Nanobody design against a DUF4160 domain-containing protein

The starting design is a nanobody (VHH) that engages a DUF4160 domain-containing protein from Pseudomonadota through all three CDR loops.

Target: MTTKYRFREKYRIQLREKDHPPPHVHLTGGGMDVMLSLETVEVMMGKAPPLIIKEALAWVSAHQMQLLEDWKRCYP

Starting nanobody: EVQLVESGGGLVQAGESLRLSCAASGSLDDLVMMGWYRQPPGKQREGVAAIFDTGNLRYAESVKGRFAISKANAKNTVYLQMNSLRPEDTAVYYCKVNLVLNKYWGQGTQVTVSS

Predicted complex (target, then binder):
Amino acid sequence: MTTKYRFREKYRIQLREKDHPPPHVHLTGGGMDVMLSLETVEVMMGKAPPLIIKEALAWVSAHQMQLLEDWKRCYP
Amino acid sequence: EVQLVESGGGLVQAGESLRLSCAASGSLDDLVMMGWYRQPPGKQREGVAAIFDTGNLRYAESVKGRFAISKANAKNTVYLQMNSLRPEDTAVYYCKVNLVLNKYWGQGTQVTVSS
Repeated sequence: MTTKYRFREKYRIQLREKDHPPPHVHLTGGGMDVMLSLETVEVMMGKAPPLIIKEALAWVSAHQMQLLEDWKRCYP
Repeated sequence: EVQLVESGGGLVQAGESLRLSCAASGSLDDLVMMGWYRQPPGKQREGVAAIFDTGNLRYAESVKGRFAISKANAKNTVYLQMNSLRPEDTAVYYCKVNLVLNKYWGQGTQVTVSS
């Protein structure tokens, strides 16, 4: 598990090794675990406050290609 | 609120081309993705092509090299150029728009490719 981004002191966007397809990252912190799709840049599963989702998806959108490449290295 | 209007579908013969259009109206603040999905007869809806706010493009493997997605930013319109059409491309094609917090679908346009 690798933290790719931290924001607002307690939230993290994490890539988990050997996680299930389709390609995704986890938004964690504050007792939540939200799956974000790397293919479509949207919430797959889980709930979080709208402003937290907005910041997380904006960051994922800006780094989408690198995150997809990182996912591929975990699933050669 | 966003409204999507697809156009450009129809009946064509294998090997021919079509161009689909999807005009988006309303507020597109926080746009993430505009794209095309299709639902073949008797099958589940599947992704075809997407263009992201970063300019990145993604295509389904089955359409790479034959289909091209593009966007006219001044018109908030996304296009799907479909070349070398095959009978298996027959489907209802749907426009999709993802904002950060909201997702919108078009009504669909029928594309039928005869052999």

Residues are numbered sequentially along each chain, not by an antibody scheme. Every structure and outcome here is computed, and none is measured.

The nanobody spans a target helix and a neighboring strand. In CDR1, D30 forms a salt bridge with target K54 and V32 rests on target V41. In CDR2, F52 covers target T40, V41 and Q64, D53 hydrogen-bonds to target S61, and R58 pairs with target E39. In CDR3, K96 and K103 form salt bridges with target E42, N98 bonds to the backbone of target T40, and V100 and L101 lie along target P50, I53 and K54. Each step mutates the incumbent, the best nanobody so far.

Step 1. T54→V and N56→V in CDR2, with L101→F in CDR3, improve the modelled interface. Two polar residues that only grazed the helix give way to valines that settle against it, V54 on target A58 and V56 on target A62. F101 keeps leucine's contacts with target P50 and I53, and binder N98 gains a hydrogen bond to target E42. Valine plausibly suits the small, nonpolar alanines, but this step cannot separate the mutations. All three enter the incumbent.

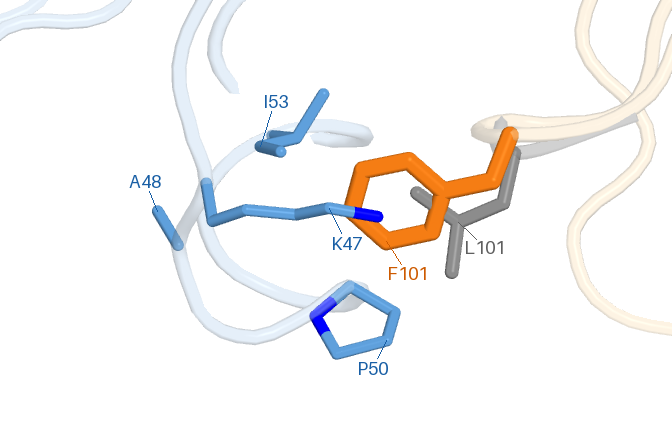
L101→F near target A48, P50 and I53, with the old binder laid onto the new pose, the old side chain gray, the new one orange and target residues blue. Throughout, dashed lines are the polar contacts of just the one model drawn; a bond that most other predictions lack is treated as absent in the text.

Step 2. K103→R in CDR3 leaves the modelled interface about level. Arginine lies against target E42 and forms a salt bridge with it, just as lysine does, so the larger charged group appears to add nothing. The incumbent keeps K103.

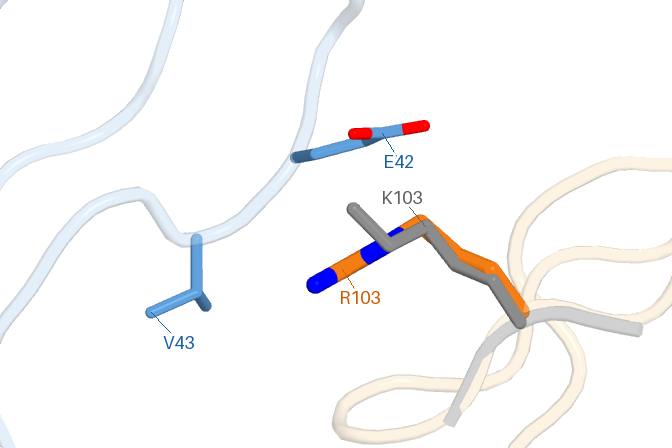
K103→R beside target E42 and V43.

Step 3. With V32→F in CDR1 and R58→Y in CDR2, the modelled interface deteriorates sharply. In the incumbent, V32 now touches target L57, while R58 hydrogen-bonds to target Q64 and the backbone of target S61. The variant cannot be placed reliably, so its contacts are unknown. Either aromatic ring might crowd the helix, and neither is kept.

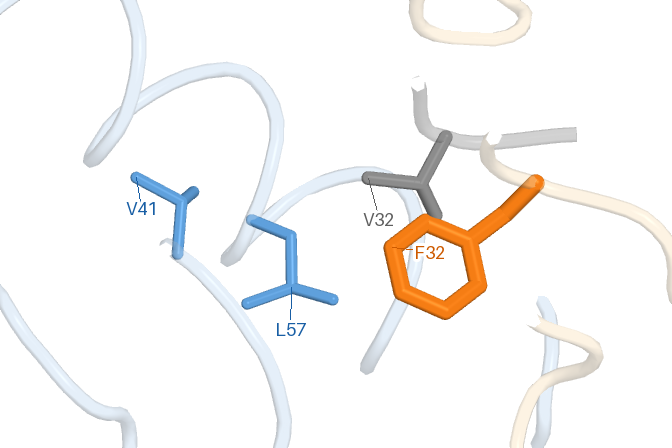
V32→F with target V41 and L57.

Step 4. F101→M makes no appreciable difference to the modelled interface. Methionine holds target P50 but lets go of target I53. Elsewhere, the salt bridge to target K54 passes from binder D53 to D30, V100 gains target P50, and V56 leaves target A62. A flexible nonpolar side chain seems an adequate substitute, though F101 stays.

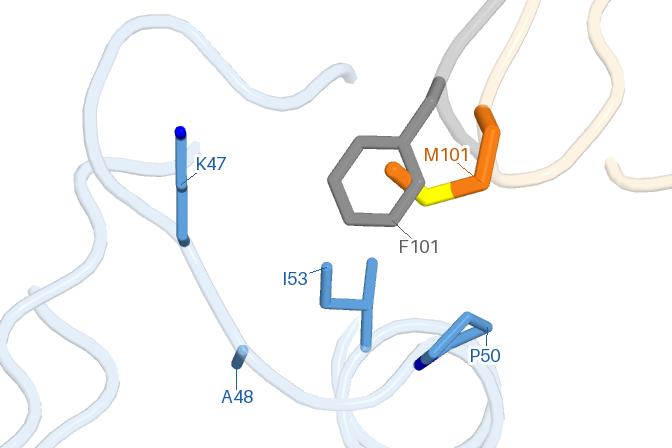
F101→M among target K47, A48, P50 and I53.

Step 5. The modelled interface deteriorates under L31→I in CDR1 plus N98→S and F101→N in CDR3. I31 loses leucine's faint contact with target K54, and S98 still bonds to target E42 but no longer lies against it. N101 only skims target P50 and I53. The K54 bridge and binder V56 shift as in step 4, and R58 meets target M65. A polar amide on a nonpolar patch is a plausible cause, though not an isolated one. The incumbent stands.

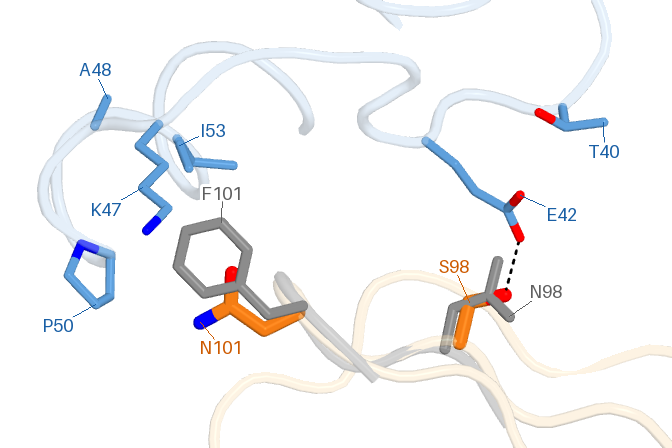
F101→N and N98→S with target E42, P50 and I53.

Step 6. Pairing D53→S with R58→N in CDR2 makes the modelled interface deteriorate. The incumbent's D53 forms a salt bridge with target K54, and its R58 reaches target S61 and Q64. Serine has no charge to offer and asparagine has much less reach, but without a dependable pose these explanations are tentative. Both mutations are dropped.

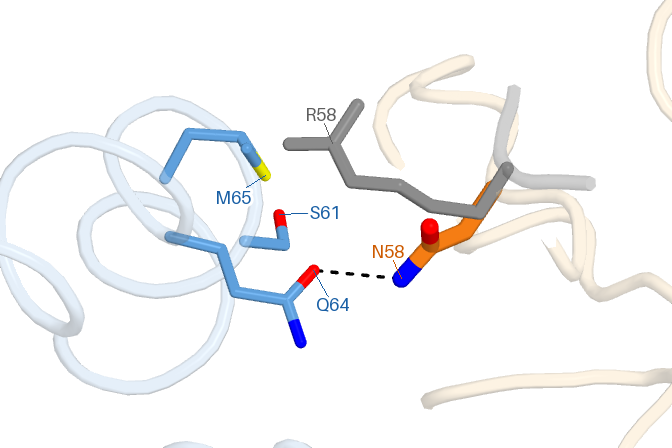
R58→N near target S61, Q64 and M65.

Step 7. F52→V and V54→I, both in CDR2, bring a severe deterioration of the modelled interface. F52 spans target V41 and S61, linking strand and helix, and V54 sits on target A58. No trustworthy pose emerges for the variant. Removing the ring may leave a gap, or isoleucine may be too bulky. The incumbent is unchanged.

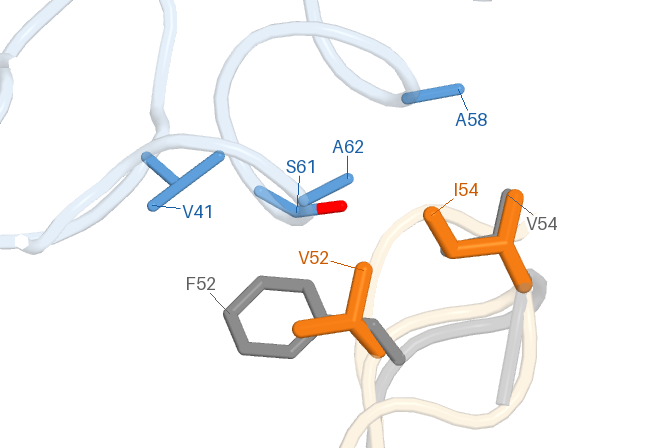
F52→V and V54→I near target V41, A58, S61 and A62, with the variant laid onto the earlier design's pose.

Step 8. R58→K improves the modelled interface greatly. Lysine makes the same hydrogen bonds as arginine, to target Q64 and the backbone of target S61. Binder L31 gains a backbone hydrogen bond to target K54, while F101 slips off target P50. Lysine's smaller tip may let the nanobody seat better, but the contacts do not explain so large a gain. K58 joins the incumbent.

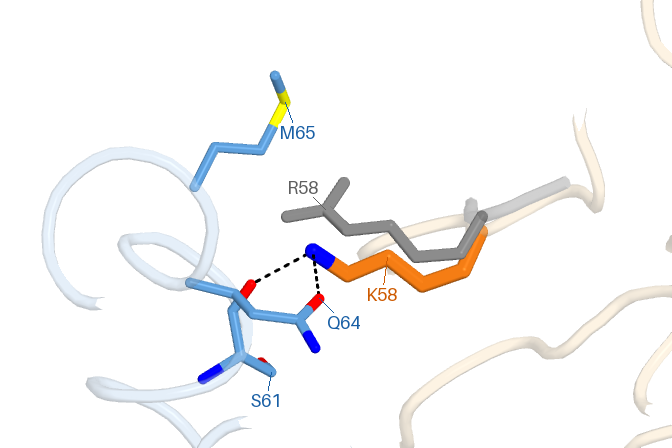
R58→K beside target S61, Q64 and M65.

Step 9. After D30→F in CDR1 and K103→Q in CDR3, the modelled interface improves. D30 was only brushing target P50 and K54, whereas F30 lies on target P50 and L51. Q103 gives up the salt bridge but stays against target E42, and binder F101 regains target P50. Covering the nonpolar start of the helix is a likely benefit, although neither mutation is tested alone. Both carry forward.

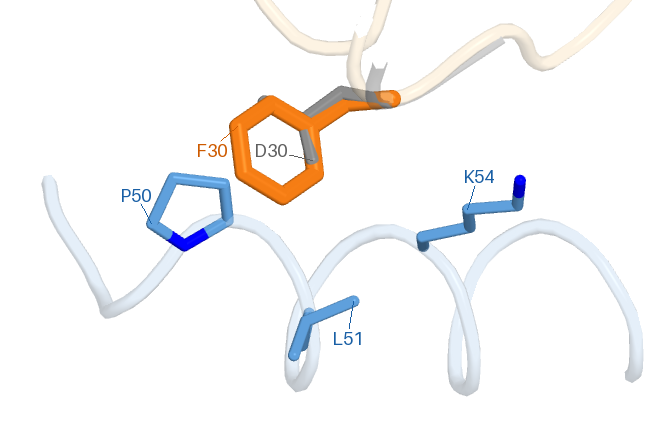
D30→F with target P50, L51 and K54.

Step 10. K96→Q in CDR3 causes the modelled interface to deteriorate steeply. The salt bridge with target E42 disappears, glutamine finds no lasting contact, and binder Q103 also comes away from E42. With position 103 already neutral, K96 is that glutamate's only charged partner, which probably explains the cost. K96 is retained.

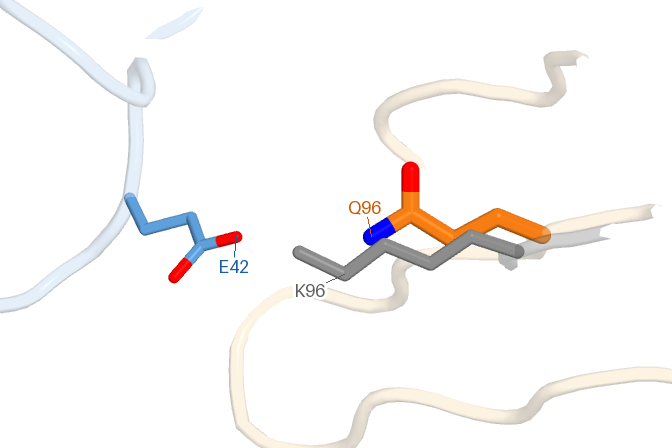
K96→Q beside target E42.

Step 11. On K58→N, the modelled interface deteriorates. Asparagine still hydrogen-bonds to target Q64, but loses lysine's packing against that residue and its bond to the backbone of target S61. The shorter, neutral side chain apparently cannot serve both partners, so K58 remains.

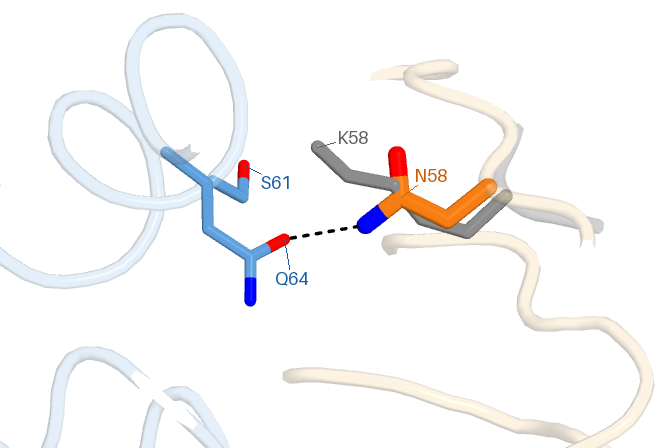
K58→N near target S61 and Q64.

Step 12. Combining F30→L and L31→T in CDR1 with V56→Y in CDR2 makes the modelled interface deteriorate markedly. L30 still covers target P50 and L51. T31 loses the backbone hydrogen bond to target K54, though binder D29 picks one up, and Q103 leaves target E42. Y56 trades valine's close fit on target S61 and A62 for glancing contacts with target S61, Q64 and M65. Tyrosine may be too large there, but any of the three could contribute. None is adopted.

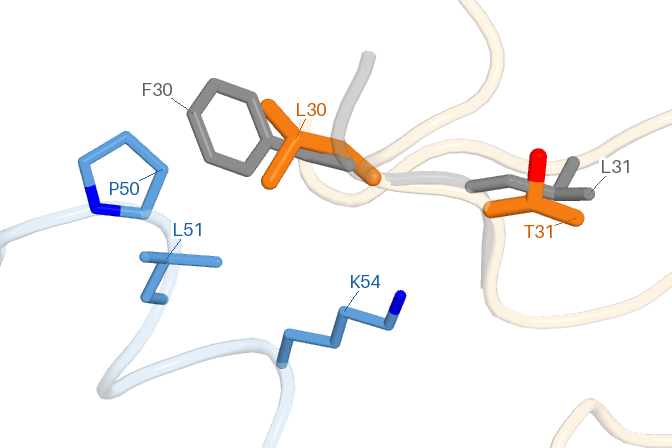
F30→L and L31→T with target P50, L51 and K54.

Step 13. Reverting with F101→L sees the modelled interface deteriorate. Phenylalanine covers target P50 and I53, while leucine now scarcely reaches P50. Since methionine is tolerated in step 4, on an earlier incumbent, reach may matter more than aromaticity. The incumbent holds on to F101.

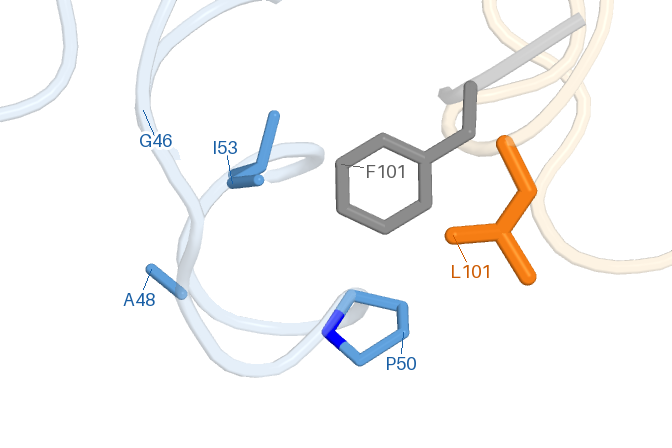
F101→L among target G46, A48, P50 and I53.

Step 14. V56→S produces a large deterioration in the modelled interface. Valine fits against target S61 and A62, but serine keeps only a faint touch on S61. Together with the asparagine and tyrosine seen here, this suggests a preference for a compact nonpolar side chain. V56 stays.

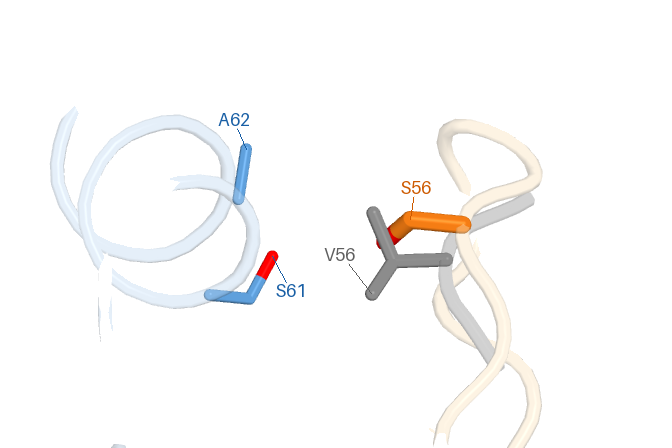
V56→S beside target S61 and A62.

Step 15. With V54→S, the modelled interface is essentially unchanged. Serine stays against target A58 and adds a hydrogen bond to target S61, which may offset the lost nonpolar surface. The swap that is costly at binder position 56 is thus tolerated two residues away. The incumbent keeps V54.

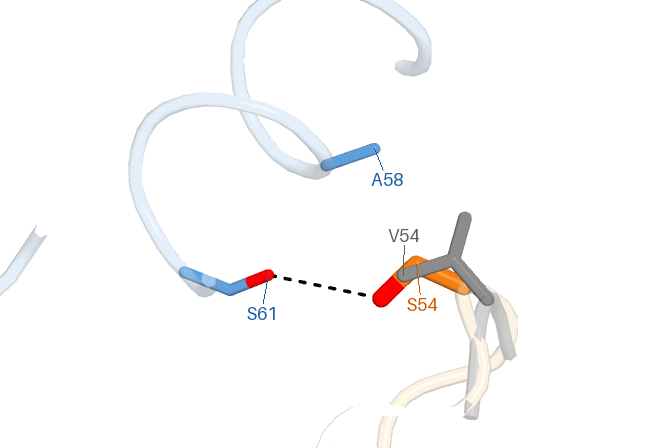
V54→S with target A58 and S61.

Step 16. N98→T and V100→I in CDR3 make the modelled interface deteriorate heavily. In the incumbent, N98 hydrogen-bonds to target E42 and V100 nestles among target P50, I53 and K54. The variant's placement is too uncertain to read. Threonine may miss the bond, or isoleucine's extra carbon may overfill the site. Both are discarded.

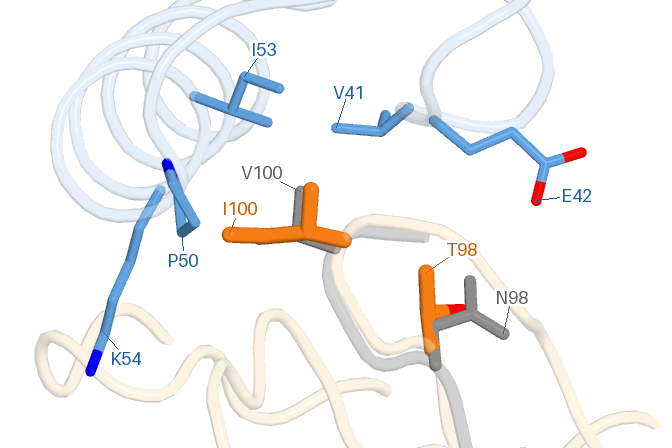
V100→I and N98→T near target E42, P50, I53 and K54.

The best design overall is the incumbent from step 9, carrying D30→F, T54→V, N56→V, R58→K, L101→F and K103→Q. Its modelled interface is confidently placed and greatly improved over the start.

Final nanobody: EVQLVESGGGLVQAGESLRLSCAASGSLDFLVMMGWYRQPPGKQREGVAAIFDVGVLKYAESVKGRFAISKANAKNTVYLQMNSLRPEDTAVYYCKVNLVFNQYWGQGTQVTVSS

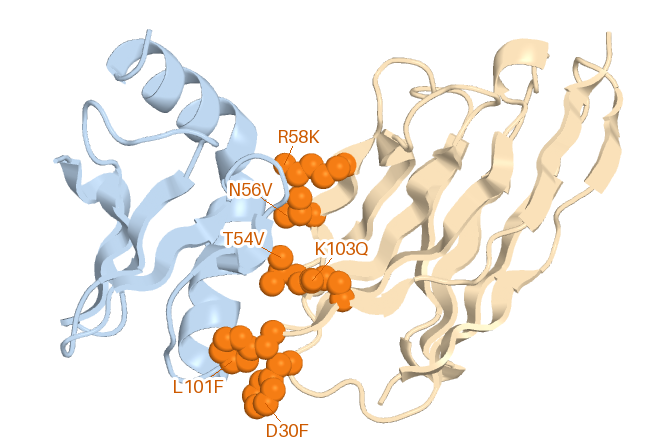
The whole final complex, with the target pale blue, the binder pale orange and side chains that differ from the start as orange spheres.

Against this target, the predictions favor nonpolar cover along the helix, flanked by polar anchors. Binder F30, V100 and F101 surround the patch formed by target P50, L51 and I53, and position 101 does best with phenylalanine or methionine. Near target S61 and A62, the preferred residues are valine at binder position 56 and lysine at 58, the latter also reaching target Q64. Binder position 54, over target A58, accepts valine or serine. Target E42 wants a positive partner at binder position 96, while a charge at 103 appears dispensable.

Binder V32 on target L57, F52 on target V41 and S61, D53 on target K54, and N98 on target E42 complete the core. These, like V100 and the backbone contact from L31, are changed only in combinations that fare worse, so keeping them is prudent but their individual worth is unresolved. The predictions argue most directly against neutralizing binder K96, putting serine at 56, or shortening the side chains at 58 and 101.